The target is a bacterial PIN domain-containing protein.

Target sequence: MNLFFDTSALVKYFHIEEGTEQVTALIHDSDHEVWILGLARTEFISALFKKYRTRVIDSEQLDLAIAGFEVEYTTFNVEPLSPSVTREAEELLKKYGKYEGLRTLDALHLGGFRLLADEGWVFVSADEVLCNTARLEGFKVINPCSQNESSN

Starting nanobody sequence: QVQLVESGGGLVQAGGSLRLSCAASGRTSSIYRMGWFRQAQGKEREFVATINLRFGATYYTNSVKGRFTISRDDATNTVYLQMNSLKPEDTAIYYCAASPYAGVLFFTSDEYYEYWGQGTQVTVSS

In silico complex, binder last:
């Protein structure tokens, strides 16, 4: 099964928080292929430096986290942030920006998924608003923090 | 529960090599990361190496990088630590550890690992 993770779900694999156990099980299932948009790398790196600036981690921990993330990151299938992904995101913003409140970064992840996805692909996000938008677009969705396993 | 059993420790001359083994048994489907820690006499336990059991991604503390190699055998649920170019400073009790988390933040902290082996002594003479 092909699983496409946005940054909100991906971070749970790298940082212990709500949803970590479900995300870890999804990623470690040998029948699953893990996909991400290249933007997720940029967003995760930005999040690590924010933890440093807010004193959640020190400089040595930051260096370790970056090195460790870069090693683990090479194991995922990465979609480049391409002009085609940008066009997909713009179409989704025109469709869902008014009432669903879809914003740029979320639209890029969902646009990247729409460009790649085939039958049986699943969009994985911890952002329930984004999950609802993906469902409206007709996609299968997993929210690792959701209590409702049978919906989608 | 998960049980970890180390083997392969011993006495070796500086510049020599040893291979440590750690066999995991029990509910091994619930562990996603294994690693090695060491504790020299009079010192705190320190991180040595770790491996992601799904993807095989590895990470090493700086003092062993290029000399030590962590690897796995999926068929036997066994993780190895190949130690080359050994130095007297590598003398320690080596502990195998396992975690239900695969993530990289804080995986060098022993608090991250739920299961531990009994340890095996490595002694490097000058």

Every structure and binding outcome described here is a computational prediction, not a measurement.

Phe55Tyr, in the binder's CDR2, gives a predicted loss. The phenylalanine lies against target Ile27, Thr75 and Phe76, whereas tyrosine keeps only Thr75, perhaps because its hydroxyl suits that largely nonpolar patch poorly. Binder Arg54 also loses its hydrogen bond to the backbone of target His32. The starting design remains the baseline.

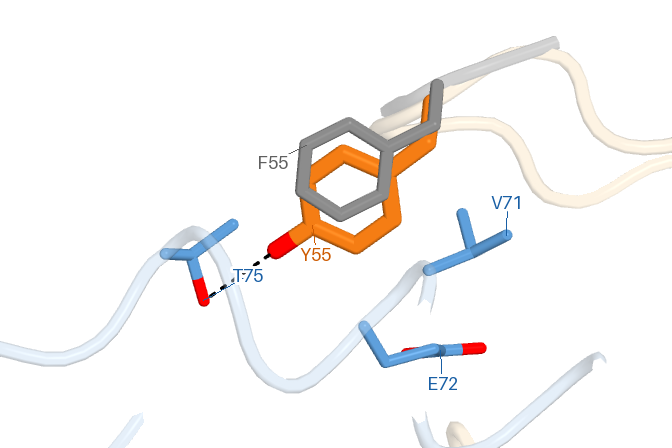
Phe55Tyr is overlaid on the new pose, with the old side chain gray, the new one orange, and target Val71, Glu72 and Thr75 blue. Only one of the repeated predictions is pictured each time, with dashes for its possible hydrogen bonds; a bond that most other predictions lack is treated as absent in the text.

Tyr101Ala, in CDR3, is predicted to diminish binding greatly. The tyrosine covers target Ile16 and Thr20, and alanine makes no lasting contact in its place. A methyl group is probably too short to span that surface.

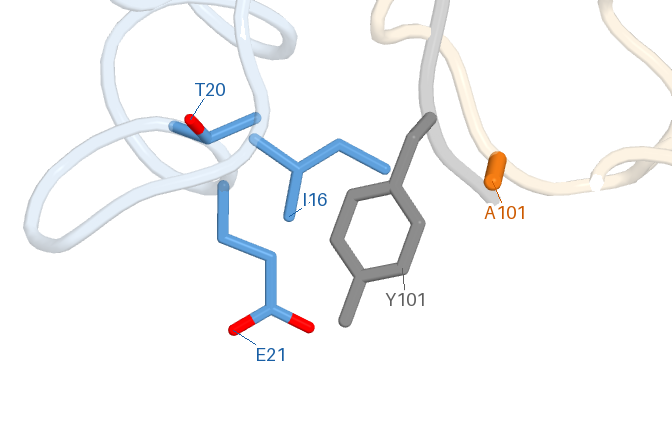
Tyr101Ala is shown with target Ile16, Thr20 and Glu21.

In CDR1, Tyr32Lys leaves predicted binding essentially unchanged and is not kept. Lysine rests against target Thr24 and His28 just as tyrosine does, so its long aliphatic stem may stand in for the ring.

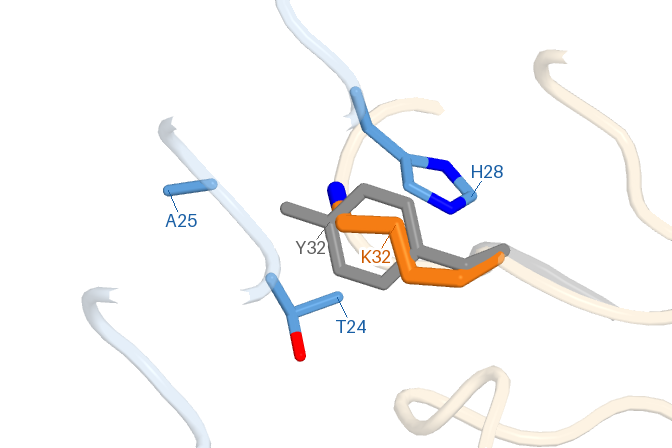
Tyr32Lys appears beside target Thr24, Ala25 and His28.

Combining Phe55Trp with Val104Phe in CDR3 brings a predicted loss. Tryptophan retains target Thr75 but gives up Ile27 and Phe76. The valine nestles among target Phe14, Gly68, Phe69 and Glu72, while the larger phenylalanine meets Ile16 instead. Either change could be responsible.

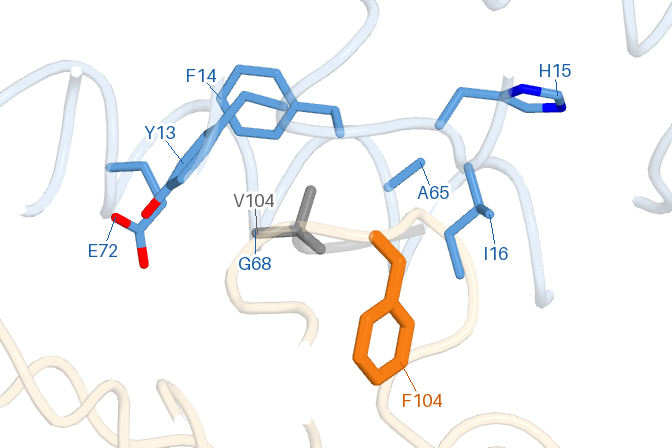
Val104Phe is drawn with target residues including Phe14, Ile16, Gly68 and Glu72.

The variant carrying Tyr59Trp in CDR2 and Thr108Asn in CDR3 is predicted to diminish binding. Both original residues touch target Leu64. Asparagine stays there, but tryptophan moves to target Ala67. Poorer cover for the hydrophobic leucine is a possible cause, though the effects of the changes cannot be separated.

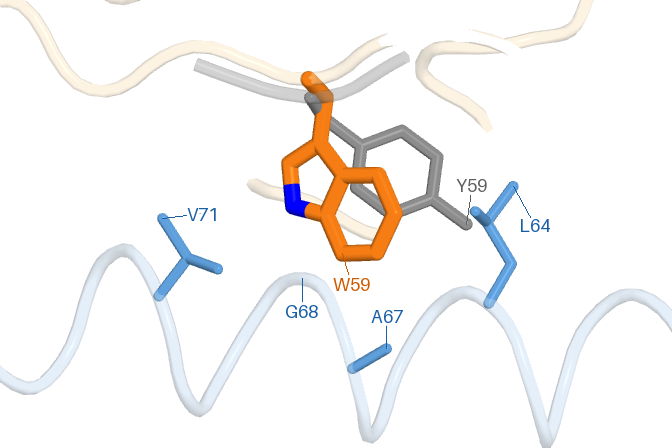
Tyr59Trp is shown near target Leu64, Ala67, Gly68 and Val71.

Leu105Val, in CDR3, produces a predicted loss. Valine preserves the backbone hydrogen bond to target Phe14 and the contacts with Phe14 and His15, but no longer reaches target Leu48 or Ala65. Leucine's extra length seems to matter for engaging those helical residues.

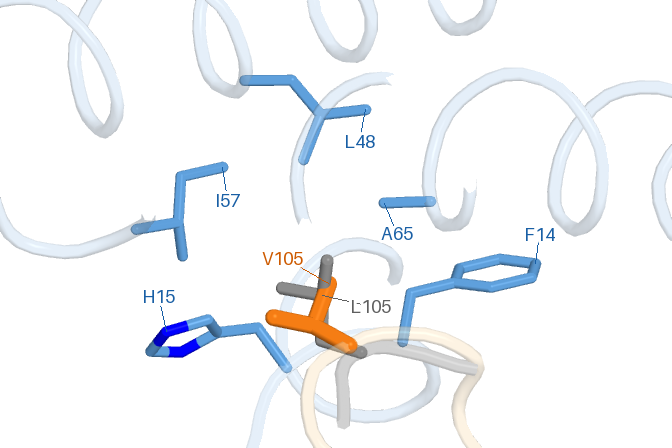
Leu105Val appears among target Phe14, His15, Leu48 and Ala65.

With Phe55Leu, there is a large predicted loss. Leucine holds target Thr75 without reaching Ile27 or Phe76, and binder Arg54 loses its hydrogen bond to the target backbone. Tyrosine and tryptophan show the same pattern, suggesting that this baseline's CDR2 arrangement relies on the particular shape of phenylalanine.

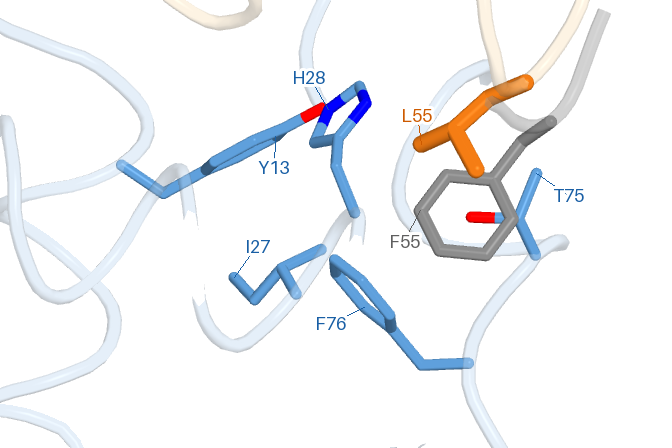
Phe55Leu is drawn with target residues including Ile27, Thr75 and Phe76.

Together, Arg54Ile in CDR2 and Tyr112Gln in CDR3 are predicted to diminish binding sharply. In the baseline, the arginine touches target His28 and bonds to the His32 backbone, while the tyrosine leans on target Ile16. An isoleucine side chain cannot form that bond, but the variant cannot be placed reliably on the target, so the cause stays uncertain.

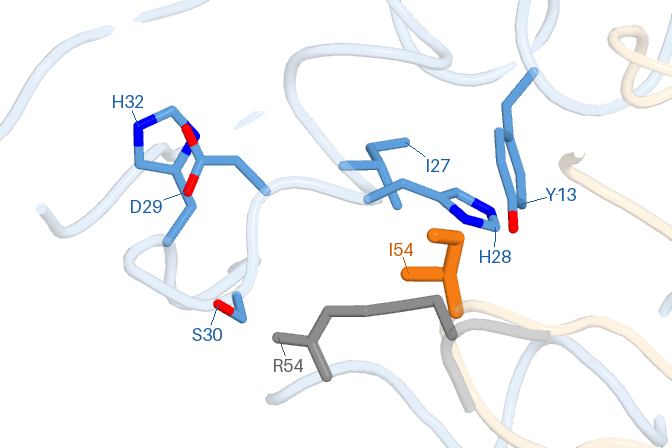
Arg54Ile is superimposed on the baseline pose near target His28, Ser30 and His32.

Pairing Tyr101Trp with Val104Ile gives a large predicted loss. Tryptophan keeps target Ile16 and Thr20 and adds Glu21. Isoleucine trades target Glu72 for Phe44 and Ala65 and gains a backbone hydrogen bond to Phe14, although binder Leu105 stops packing against that residue. These mostly reasonable contacts do not explain the result.

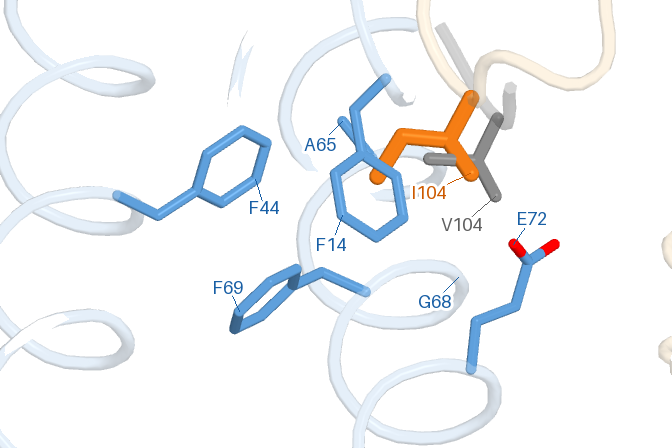
Val104Ile is shown among target Phe14, Phe44, Ala65, Gly68, Phe69 and Glu72.

Val104Tyr is predicted to be about neutral, and the baseline stands. Tyrosine leaves the valine's site around target Phe14 and Gly68 for His15 and Ile16, and binder Gly103 loses its backbone hydrogen bond to target Tyr13. The new contacts may roughly repay the lost ones.

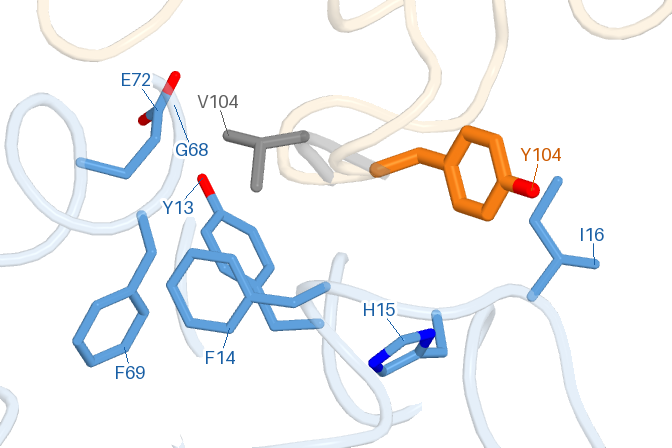
Val104Tyr appears with target residues including Tyr13, Phe14, His15 and Ile16.

Arg33Ser in CDR1, combined with Phe55Gln, brings a large predicted gain, and this variant becomes the baseline. Serine gives up the arginine's salt bridge to target Glu72 and has no persistent contact of its own. Glutamine leaves target Ile27 and Phe76, lies along Val71 and Thr75, and hydrogen-bonds to Glu72, as binder Tyr32 now does too. Binder Arg54 gains a hydrogen bond to target His28. Removing the bulky arginine may let the loops resettle around the glutamate, but neither change can be credited alone.

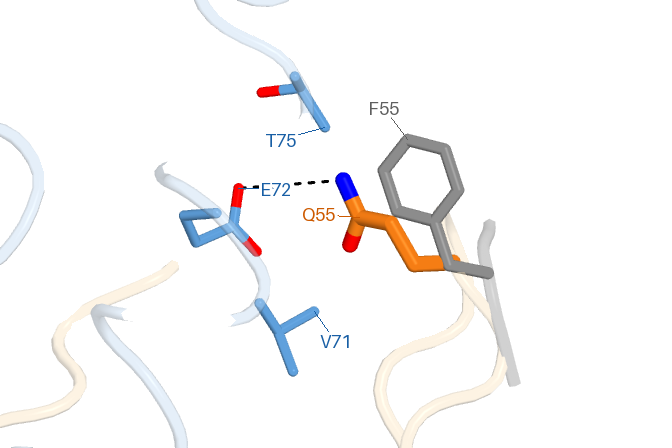
Phe55Gln is overlaid on the new pose beside target Val71, Glu72 and Thr75.

Against this baseline, Ala57Tyr in CDR2 causes a large predicted loss. Alanine sits against target Val71, whereas tyrosine goes to Leu64. Binder Tyr59 loses target Ala67 and Gly68, and binder Asn52 loses its hydrogen bond to Glu72. The ring probably crowds its neighbors off the target helix.

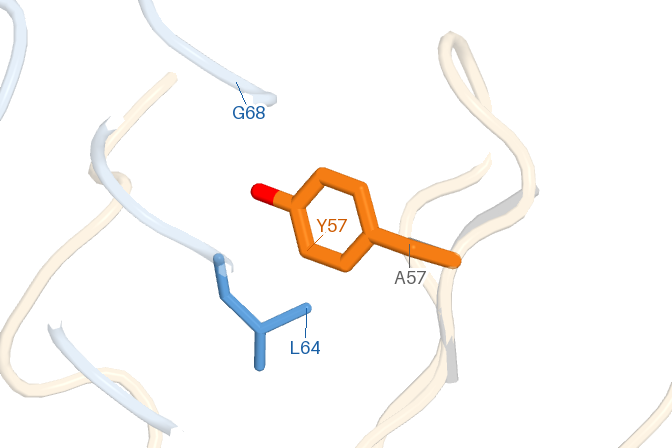
Ala57Tyr is overlaid on the new pose with target Leu64 and Gly68.

Tyr112Lys is predicted to boost binding and is carried forward. The tyrosine lies against target Ile16, which lysine only grazes, and binder Arg54 loses its hydrogen bond to target His28. The contacts offer no clear reason for the gain. A positive charge might suit the target's acidic surface, but no salt bridge appears.

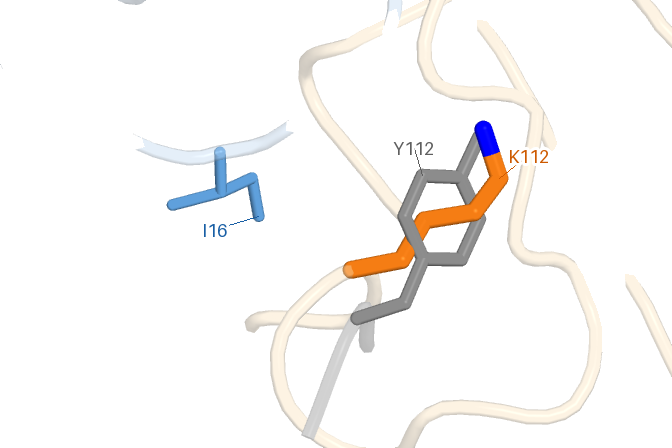
Tyr112Lys is shown next to target Ile16.

Gly103Pro, in CDR3, results in a predicted loss. Glycine lightly brushes target Tyr13 and Phe14, and proline's contacts with Phe14 and Ile16 are also faint. Since contacts are gained elsewhere, the cost may lie in the backbone, where proline restricts the loop's shape and removes an amide hydrogen.

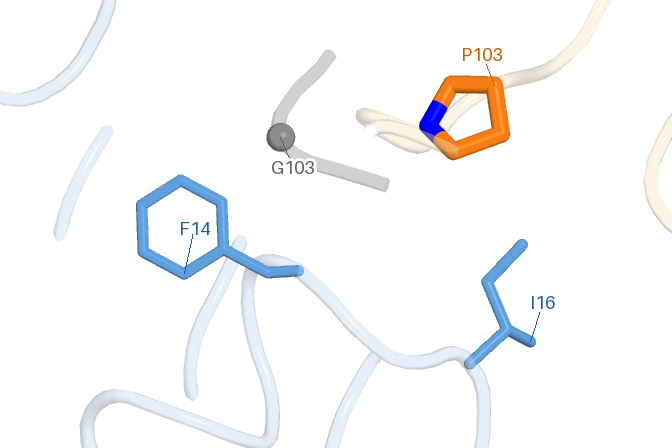
Gly103Pro is overlaid on the new pose near target Phe14 and Ile16.

Leu105Asn is predicted to diminish binding substantially. The backbone hydrogen bond to target Phe14 disappears, and asparagine bonds instead to target His15 and the Ile16 backbone. The nanobody shifts, breaking the bond from its Asn52 to target Glu72, although its Arg54 gains a salt bridge there. The polar side chain may draw the loop away from its hydrophobic seat.

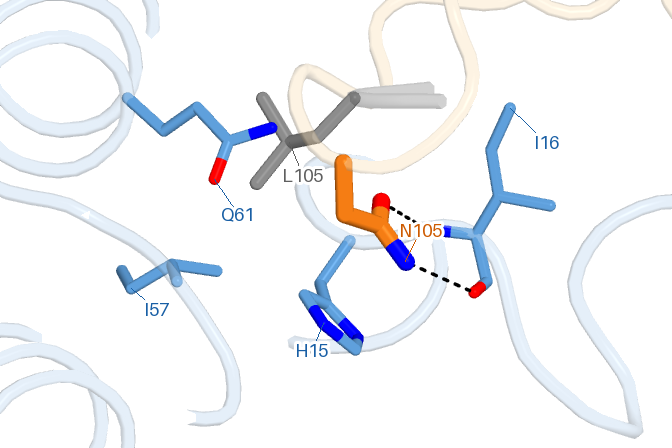
Leu105Asn is overlaid on the new pose with target His15, Ile16, Ile57 and Gln61.

A large predicted loss follows from Leu105Gly. The baseline leucine bonds through its backbone to target Phe14, but the glycine variant has no dependable placement to compare. Removing the side chain and loosening the backbone plausibly deprives CDR3 of an anchor.

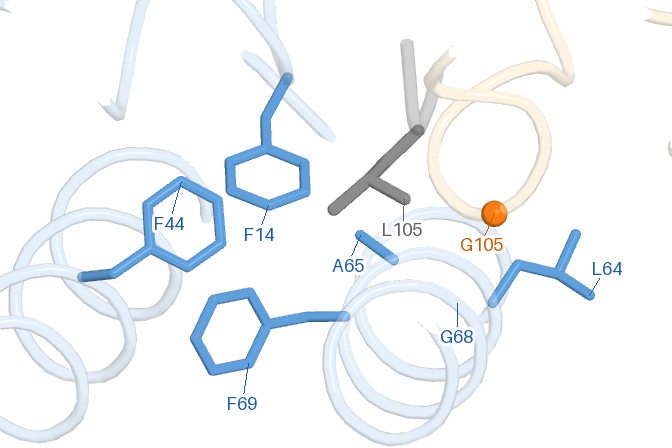
Leu105Gly is superimposed on the baseline pose near target Phe14, Phe44, Ala65 and Phe69.

Gln55Leu yields a predicted gain and joins the baseline. By this stage the glutamine only skims target Val71 and Glu72, while leucine settles against both and against Thr75. Binder Tyr32 also gains a hydrogen bond to target Tyr13. Leucine here gives a large predicted loss in the starting design, but there it replaces phenylalanine, with binder Arg33 and Tyr112 still present. With the position now facing target Val71, a compact hydrophobic side chain seems to fit.

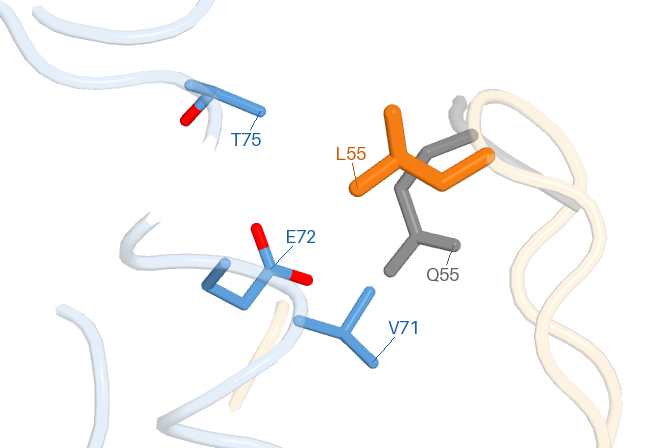
Gln55Leu appears beside target Val71, Glu72 and Thr75.

Phe107Gly, in CDR3, is predicted to diminish binding and is not kept. The ring covers target Leu64 and Gly68, and glycine maintains neither contact. Binder Val104 also loses its backbone hydrogen bond to target Phe14 and its packing against Phe14 and Ala65, so the ring may brace the loop as well as cover the helix.

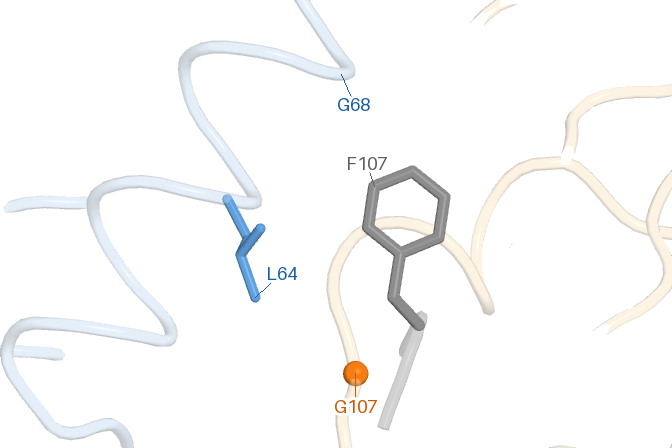
Phe107Gly is drawn with target Leu64 and Gly68.

The best design overall carries Arg33Ser, Phe55Leu (by way of glutamine) and Tyr112Lys. It shows a large predicted gain over the start, and its interface is modelled with confidence.

Final nanobody sequence: QVQLVESGGGLVQAGGSLRLSCAASGRTSSIYSMGWFRQAQGKEREFVATINLRLGATYYTNSVKGRFTISRDDATNTVYLQMNSLKPEDTAIYYCAASPYAGVLFFTSDEKYEYWGQGTQVTVSS

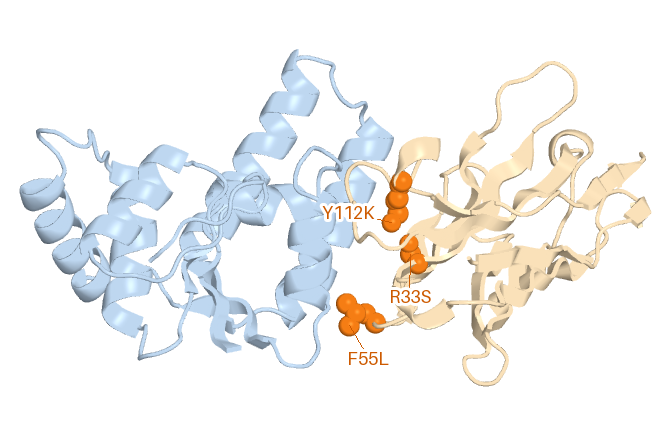
The final complex shows the target in pale blue and the binder in pale orange, with side chains that differ from the start as orange spheres.

The predictions favor a binder whose CDR3 backbone, from Gly103 to Leu105, hydrogen-bonds to target Tyr13 and Phe14, with hydrophobic side chains filling in around it. Binder Leu105, which reaches target Phe44 and Leu48, is preferred to shorter or polar residues. Binder Tyr101 is best left over target Ile16 and Thr20, and binder Phe107 over target Leu64 and Gly68. Position 103 prefers glycine to proline, and no variant with a larger residue at 104 improves on valine.

Along the target helix bearing Val71 and Glu72, the favored binder combines a small Ala57 with Ser33 and Leu55, while its Tyr32 and Asn52 hydrogen-bond to the glutamate. The original salt bridge is dispensable in this arrangement, and the choice at binder position 55 appears to depend on its surroundings. At 112, lysine is preferred to tyrosine for reasons the contacts leave open. The predictions argue against adding bulk at 57, stripping the rings from 101 or 107, and shortening Leu105 or making it polar.